Researcher: The target is a PTS EIIB type-4 domain-containing protein from Collinsella, possibly a single domain of it: MAQPKILLTRIDDRFIYGQDVELWNEAVGSNLVLIVNDEIAADSRQWAPMRVAAPEGVWTRFFSVQKAIDIIHTATPRQLILIMVASPSDALALVKGGVPIAKISIGHMQAGEGKRSATPAVAVDDTDIAAFKELQKLGIELEIRYLPSFAPDSIGNLFN

The starting design is a 64-residue minibinder: MTEKELIFEAIAKAYEIYEREKGEDGEQPEKSFPVQELKKDMKEFDEKYGKGISEKLLEERKKR

Co-folded model of the target and the binder:
Amino acid sequence: MAQPKILLTRIDDRFIYGQDVELWNEAVGSNLVLIVNDEIAADSRQWAPMRVAAPEGVWTRFFSVQKAIDIIHTATPRQLILIMVASPSDALALVKGGVPIAKISIGHMQAGEGKRSATPAVAVDDTDIAAFKELQKLGIELEIRYLPSFAPDSIGNLFN
Amino acid sequence: MTEKELIFEAIAKAYEIYEREKGEDGEQPEKSFPVQELKKDMKEFDEKYGKGISEKLLEERKKR
Repeated sequence: MAQPKILLTRIDDRFIYGQDVELWNEAVGSNLVLIVNDEIAADSRQWAPMRVAAPEGVWTRFFSVQKAIDIIHTATPRQLILIMVASPSDALALVKGGVPIAKISIGHMQAGEGKRSATPAVAVDDTDIAAFKELQKLGIELEIRYLPSFAPDSIGNLFN
Repeated sequence: MTEKELIFEAIAKAYEIYEREKGEDGEQPEKSFPVQELKKDMKEFDEKYGKGISEKLLEERKKR
């Protein structure tokens, strides 16, 4: 049985509004952006603005974590998927649910109370760090990278 | 832009992708989950704004 073609999984809590999605679609060759977030999936008022802001010629769809787990294996070979999540906890839930993620690109995680800046764009707390450690234990490759043209930051920044 | 206009623009944008895929050799796109979601979006739009309105507006967009 064929596996779904997940070309990239990216942690970016700005989703479409970070406005680098077109560059990532071009770099990896994806034609479907799957936004996986329980809050967005439950609030259909957010969908139309995001679809209009999304890159031309690329599907943009909104699922809860559980819906993504349930449906991902129905993807056809022509669906070349970029998954976007807001957090490493959601990425971990997808992996544990059987979504065949091999590599996670960390692009943006909002600063806030209780979080440490690992890079200018990526802030983490203890929950985030625990999820990243579990992902590494499961063999998932992690990379901190703002744009496709940039060199990745040191992954050790997450754990300092 | 009104809520109706914004939702219709999102539908129209997705419908263009669907139409392009229908013209390609090979797979039938109507079975894929992105197309099933588009059909659901059009049905919900019609339930809110009028029977058959999404198809009518898509046809009007093509003429002009």

Where do they meet?

Modeller: The structures are models, and every effect on binding is computed from them, not measured. The binder's first helix runs along the target from Ala48 and Arg51 to Trp59. The following loop reaches target Arg78, and the third helix lies against target Leu32, Trp59, Arg61, Phe63 and Ile71. Each step is compared with the parent, the best design so far.

Researcher: What does Q28E do?

Modeller: Gln28, in the binder's second helix, has no lasting contact with the target. The variant outperforms the start in silico and becomes the parent. Glu28 has no steady partner either, but binder Glu3 gains a hydrogen bond to target Ser44, and binder Ile7 settles against target Ser44 and Trp47. Binder Leu6 and Ala10 leave target Ala48. The added negative charge may suit this arginine-rich site, though no direct contact explains the gain.

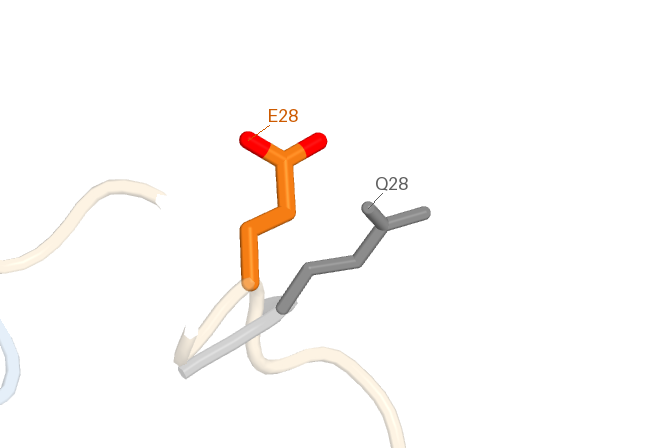
Q28E is shown with the old side chain gray and the new one orange; target residues, blue in close-ups, are too distant to appear here. These views use one predicted model apiece and draw its polar contacts as dashes; the discussion ignores those that don't recur across predictions.

Researcher: And D41E, in the third helix?

Modeller: Binder Asp41 forms salt bridges with target Arg51 and Arg61. Predicted affinity is far lower with the change. Glu41 keeps both bridges, while the first helix loses its contacts with target Ser44 and Trp47. These differences do not clearly account for so large a drop.

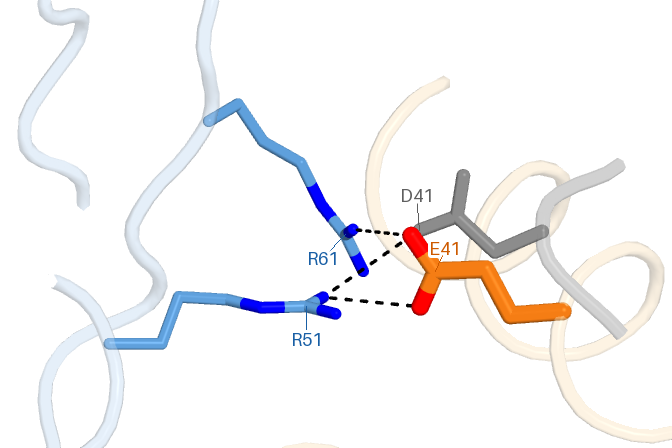
D41E is shown with target Arg51 and Arg61.

Researcher: How about I7L/E24G?

Modeller: Binder Ile7 rests on target Ser44 and Trp47, and Glu24, in the binder's loop, pairs with target Arg78. This variant is expected to be a much weaker binder. Leu7 only grazes target Ala48, and Gly24 holds nothing. Lost packing, a lost salt bridge and a more flexible loop could all contribute, and the two changes cannot be separated.

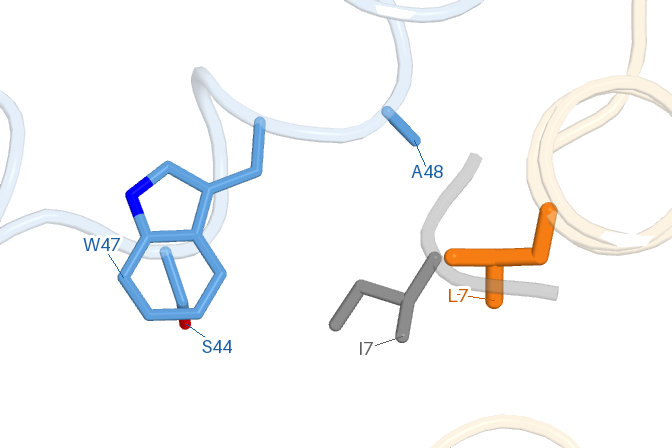
I7L is shown beside target Ser44, Trp47 and Ala48.

Researcher: What happens with F33Y?

Modeller: Phe33, in the binder's third helix, nestles among target Leu32, Phe63, Ile71 and Ala75. The tyrosine version underperforms heavily in silico. Of those partners, it retains only Ile71. This hydrophobic patch probably accommodates the hydroxyl poorly, since burying a polar group without a hydrogen bond is costly.

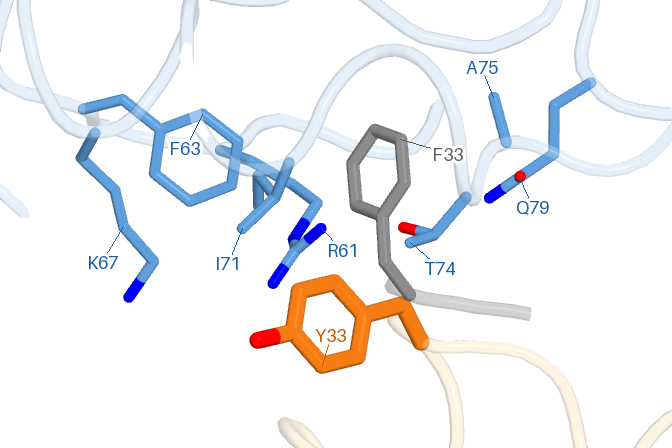
F33Y is shown among target residues including Phe63, Ile71 and Ala75.

Researcher: What about K62R?

Modeller: Lys62, in the binder's fourth helix, makes no sustained contact with the target. Predicted affinity is lower than the parent's. Arg62 also finds no partner. The first helix trades target Ser44 and Trp47 for Ala48 and Val52, but nothing local explains the result.

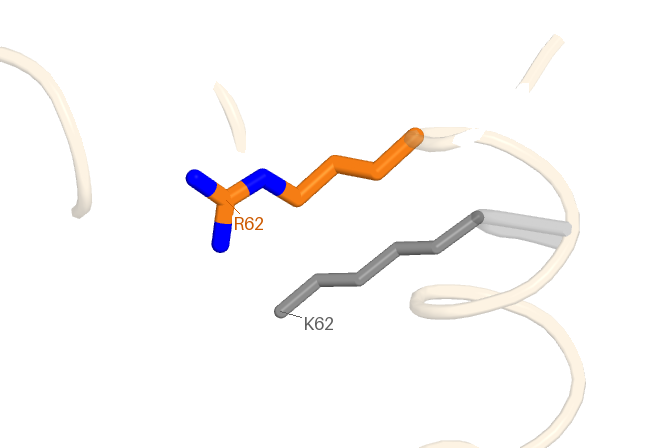
K62R is shown with no target residue near enough to draw.

Researcher: Suppose the tyrosine comes with a second change, F33Y/E37D?

Modeller: Binder Phe33 occupies the hydrophobic patch. Binder Glu37 lies against target Arg61, Phe63 and Ile71, with salt bridges to target Arg61 and Lys67. The pair underperforms the parent in silico. Tyr33 now leans on target Arg61, and Asp37 bridges target Arg51 and Arg61. The loss is smaller than with F33Y alone, so the aspartate's charge pairing may partly offset the missing hydrophobic packing.

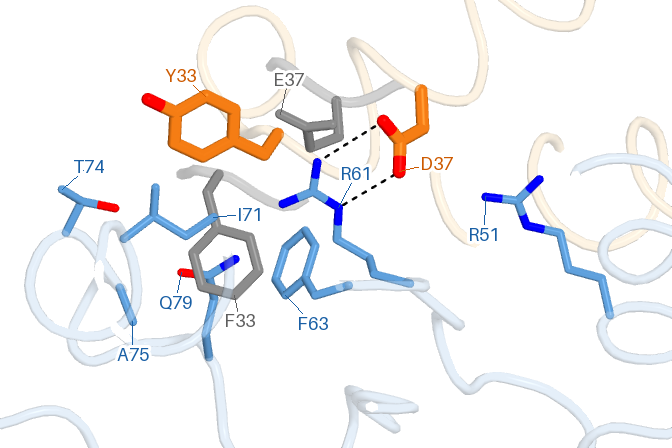
F33Y/E37D is shown with target residues including Arg51, Arg61, Phe63 and Ile71.

Researcher: How does E24L fare?

Modeller: Binder Glu24 has its salt bridge to target Arg78. With leucine there, the design is expected to be a weaker binder. Leu24 still touches the arginine but cannot complement its charge, which suggests that packing alone is a poor substitute.

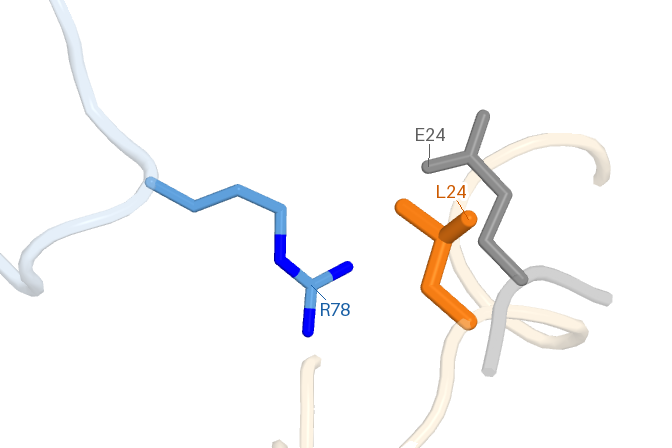
E24L is shown next to target Arg78.

Researcher: And the same swap in the first helix, E21L?

Modeller: Binder Glu21 lies against target Trp59 and hydrogen-bonds to it. Predicted affinity is far lower, and the variant has no reliable placement on the target. Leucine's side chain cannot accept a hydrogen bond from the indole ring, so a useful polar anchor is probably lost.

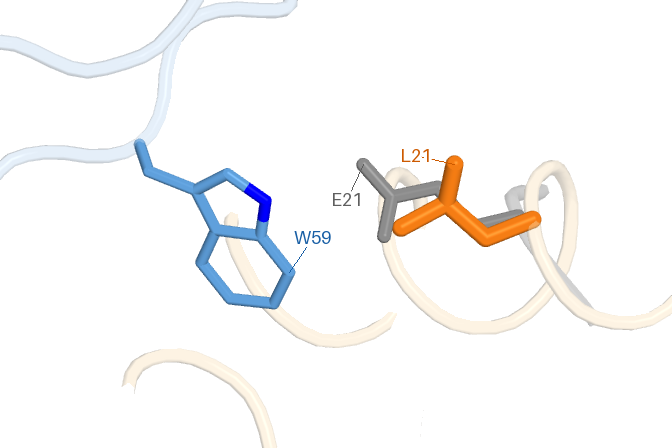
E21L is shown with target Trp59.

Researcher: What comes of L6P/E9Q?

Modeller: Binder Leu6 touches target Pro49, and binder Glu9 touches target Val52. The variant underperforms by a wide margin in silico. Its position is too uncertain for new contacts to be read. Proline lacks the backbone hydrogen a helix needs, making it a plausible cause, though this step does not isolate it.

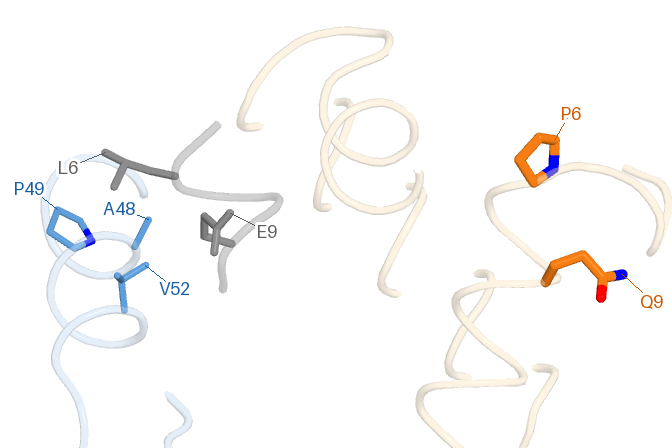
L6P/E9Q is overlaid on the parent's pose, with target Ala48, Pro49 and Val52.

Researcher: Back at binder position 41, what does D41W do?

Modeller: Asp41 pairs with target Arg51 and Arg61. The tryptophan variant is expected to be a far weaker binder, and no dependable bound arrangement emerges. A bulky neutral ring cannot form either salt bridge and may crowd the arginines.

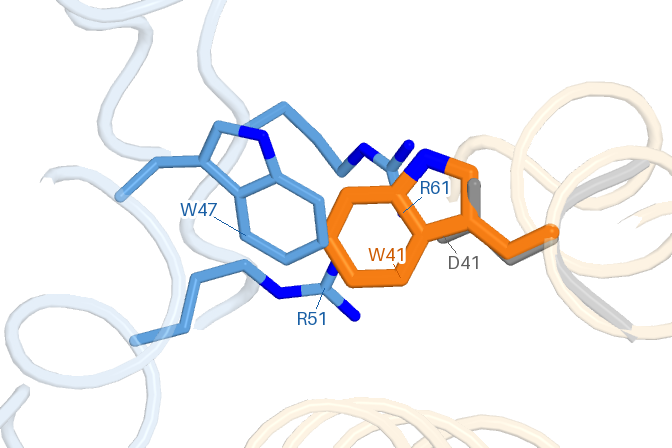
D41W is placed on the parent's pose, near target Trp47, Arg51 and Arg61.

Researcher: What about the two alanines, with A10V/A14K?

Modeller: Binder Ala10 sits against target Arg51 and hydrogen-bonds to it through the backbone, while binder Ala14 touches target Trp59. Predicted affinity is much lower, and the binder cannot be placed with confidence. Branched valine may fit the helix and the available space poorly, and lysine would bring positive charge near target Arg51 and Arg61. Either could be responsible.

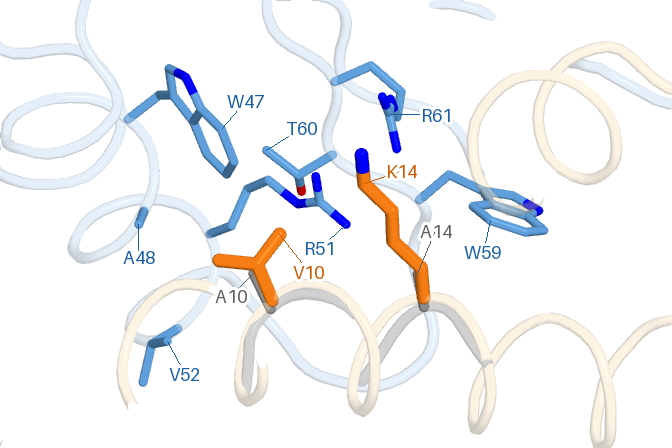
A10V/A14K is superimposed on the parent's pose, with target residues including Arg51, Trp59 and Arg61.

Researcher: And E3Q/I17D?

Modeller: Binder Glu3 hydrogen-bonds to target Ser44, and binder Ile17 covers target Gly57, Val58 and Trp59. In silico, this pair underperforms severely, leaving the binding geometry unresolved. Putting a charge in place of isoleucine's hydrophobic surface seems the likelier problem, but a share for Gln3 cannot be excluded.

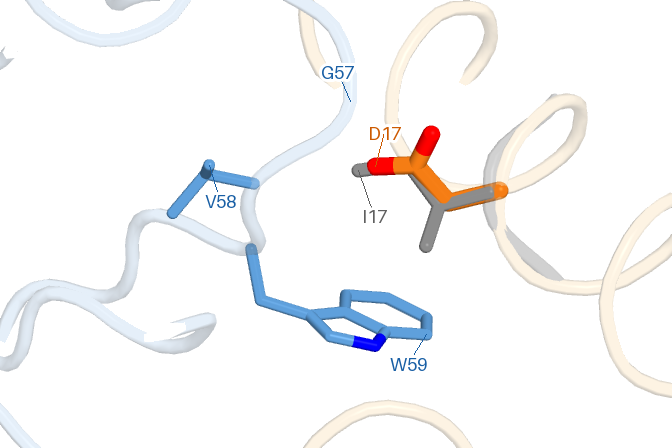
I17D is laid onto the parent's pose, beside target Gly57, Val58 and Trp59.

Researcher: How does A10I/E24L compare?

Modeller: Binder Ala10 contacts target Arg51, and binder Glu24 pairs with target Arg78. The design is expected to be a much weaker binder, with no trustworthy pose. E24L alone costs less, so isoleucine appears to add to the damage, perhaps because there is little room beside target Arg51.

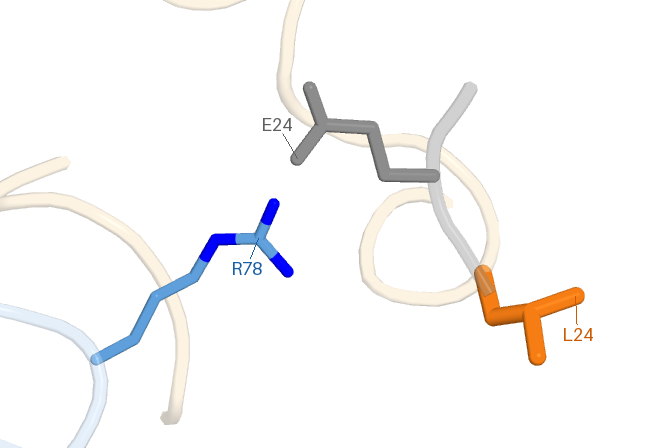
E24L is shown on the parent's pose, with target Arg78.

Researcher: What does A14D do?

Modeller: Binder Ala14 rests on target Trp59 in the parent, which still carries only Q28E. Predicted affinity is higher, and A14D is carried forward. Asp14 keeps the tryptophan contact and adds salt bridges to target Arg51 and Arg61, the likely source of the gain. The first helix also exchanges target Ser44 and Trp47 for Ala48 and Val52. That exchange appears in variants with lower predicted affinity too, so it is a poor guide to the outcome.

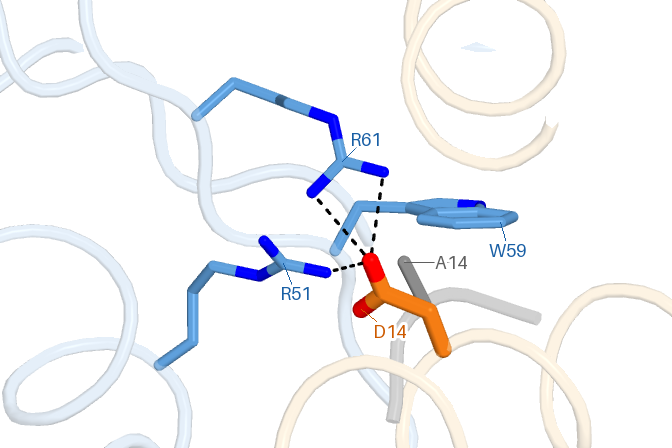
A14D is shown with target Arg51, Trp59 and Arg61.

Researcher: On that parent, what about P29Y/D41E?

Modeller: Pro29, in the binder's second helix, has no steady partner, and binder Asp41 now bridges only to target Arg51. The variant outperforms in silico and becomes the parent with both changes. Tyr29 brushes target Trp59, Thr76 and Gln79, while Glu41 keeps the bridge.

Elsewhere, binder Ser32 gains a hydrogen bond to target Gln79, binder Ala10 gains a backbone one to target Arg51, and binder Phe33 reaches target Leu34. Some contacts go, including binder Glu37's salt bridge to target Arg61. Replacing proline may let the neighbouring segment settle differently, but neither change can take sole credit. D41E alone sharply lowers predicted affinity on the earlier parent, so context may matter.

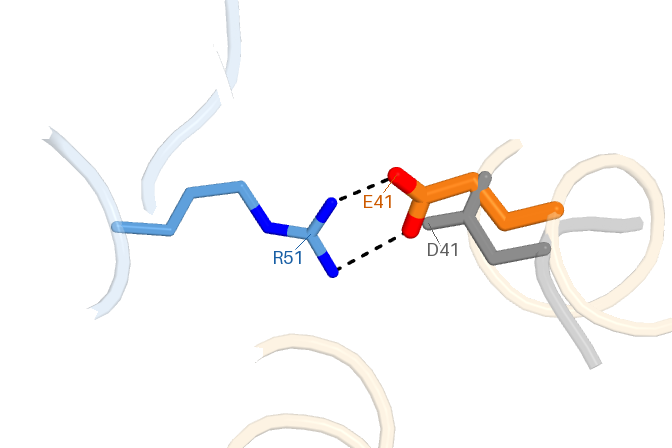
D41E is shown beside target Arg51.

Researcher: What if the aspartate returns, in K31E/E41D?

Modeller: Lys31, in the binder's second helix, just skims target Thr74, and binder Glu41 pairs with target Arg51. Predicted affinity is about the same, so the parent stays. Both replacements preserve those contacts, and binder Glu28 now touches target Thr76. Unless the changes cancel each other, either acid seems to serve at position 41 in this background.

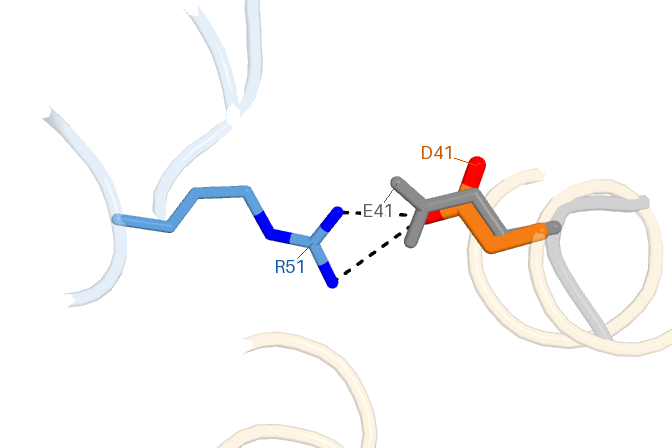
E41D is shown with target Arg51.

Researcher: And F33P?

Modeller: Binder Phe33 is now surrounded by target Leu32, Leu34, Arg61, Phe63, Ile71, Ile72, Ala75 and Ile81, with a backbone hydrogen bond to target Thr74. The proline variant underperforms in silico. Pro33 reaches only target Ile71, while binder Glu37 leaves target Phe63 and gains salt bridges to target Arg61 and Lys67. Proline's small ring probably leaves much of the pocket unfilled.

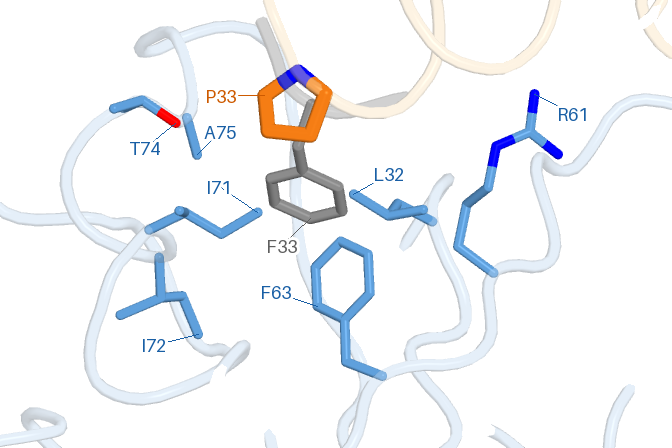
F33P is shown among target residues including Leu32, Phe63, Ile71 and Ala75.

Researcher: What is the effect of K4M/M42I?

Modeller: Neither Lys4 in the binder's first helix nor Met42 in its third engages the target consistently. The variant matches the parent in silico, more or less, and is not kept. The replacements make no lasting contacts either, which fits with these positions lying outside the interface.

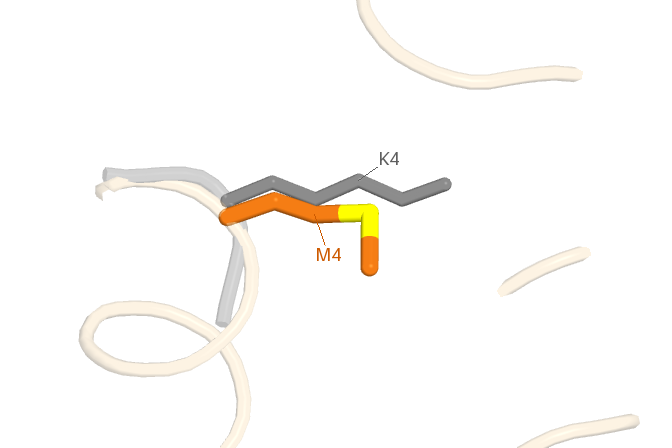
K4M is shown with no target residue within drawing range.

Researcher: What about E9Q by itself?

Modeller: Binder Glu9 lies against target Val52. Predicted affinity is essentially unchanged, and the parent is retained. Gln9 makes the same contact, so the charge seems dispensable. Although the parent differs, this also points toward proline as the trouble in L6P/E9Q.

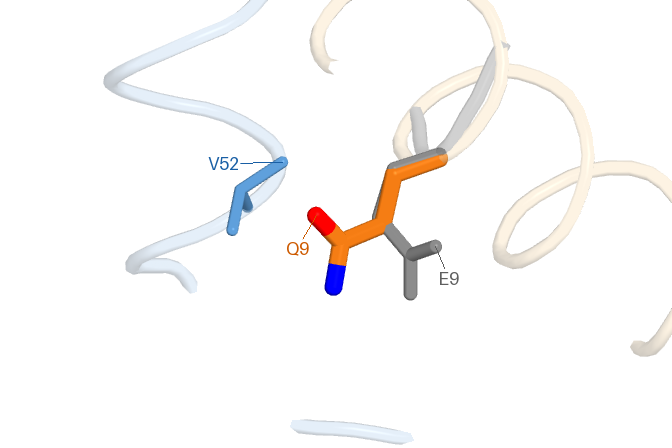
E9Q is shown next to target Val52.

Researcher: Which design comes out best overall?

Modeller: The one carrying A14D/Q28E/P29Y/D41E. It is expected to be a far stronger binder than the start, and its interface is modelled with confidence. Its sequence is: MTEKELIFEAIAKDYEIYEREKGEDGEEYEKSFPVQELKKEMKEFDEKYGKGISEKLLEERKKR

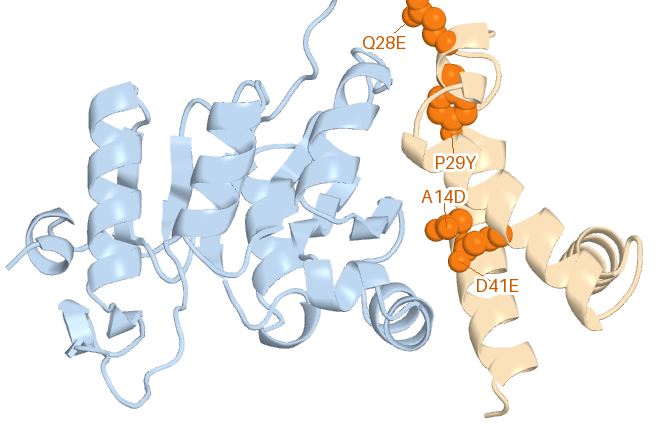
The final complex is shown with the target pale blue, the binder pale orange and the side chains that differ from the start as orange spheres.

Researcher: So what does this target want from a binder?

Modeller: The predictions favor acidic side chains facing the target's arginines. That means aspartate at binder position 14 for target Arg51 and Arg61, glutamate at 24 for target Arg78, and an acid at 41 for target Arg51, with the preferred length depending on context.

They also favor phenylalanine at binder position 33, filling the hydrophobic pocket around target Leu32, Phe63 and Ile71. Around target Trp59, they support keeping binder Glu21's hydrogen bond. Hydrophobic Ile17 and small Ala10 in the binder look worth preserving too, though that evidence comes from paired changes. Binder positions 4, 9, 31 and 42 appear to tolerate the substitutions tried.

The changes to avoid are tyrosine or proline at binder position 33, and hydrophobic replacements for the acids at 21, 24 and 41. Less certainly, the predictions also argue against proline at 6, branched bulk at 10, positive charge at 14 and negative charge at 17.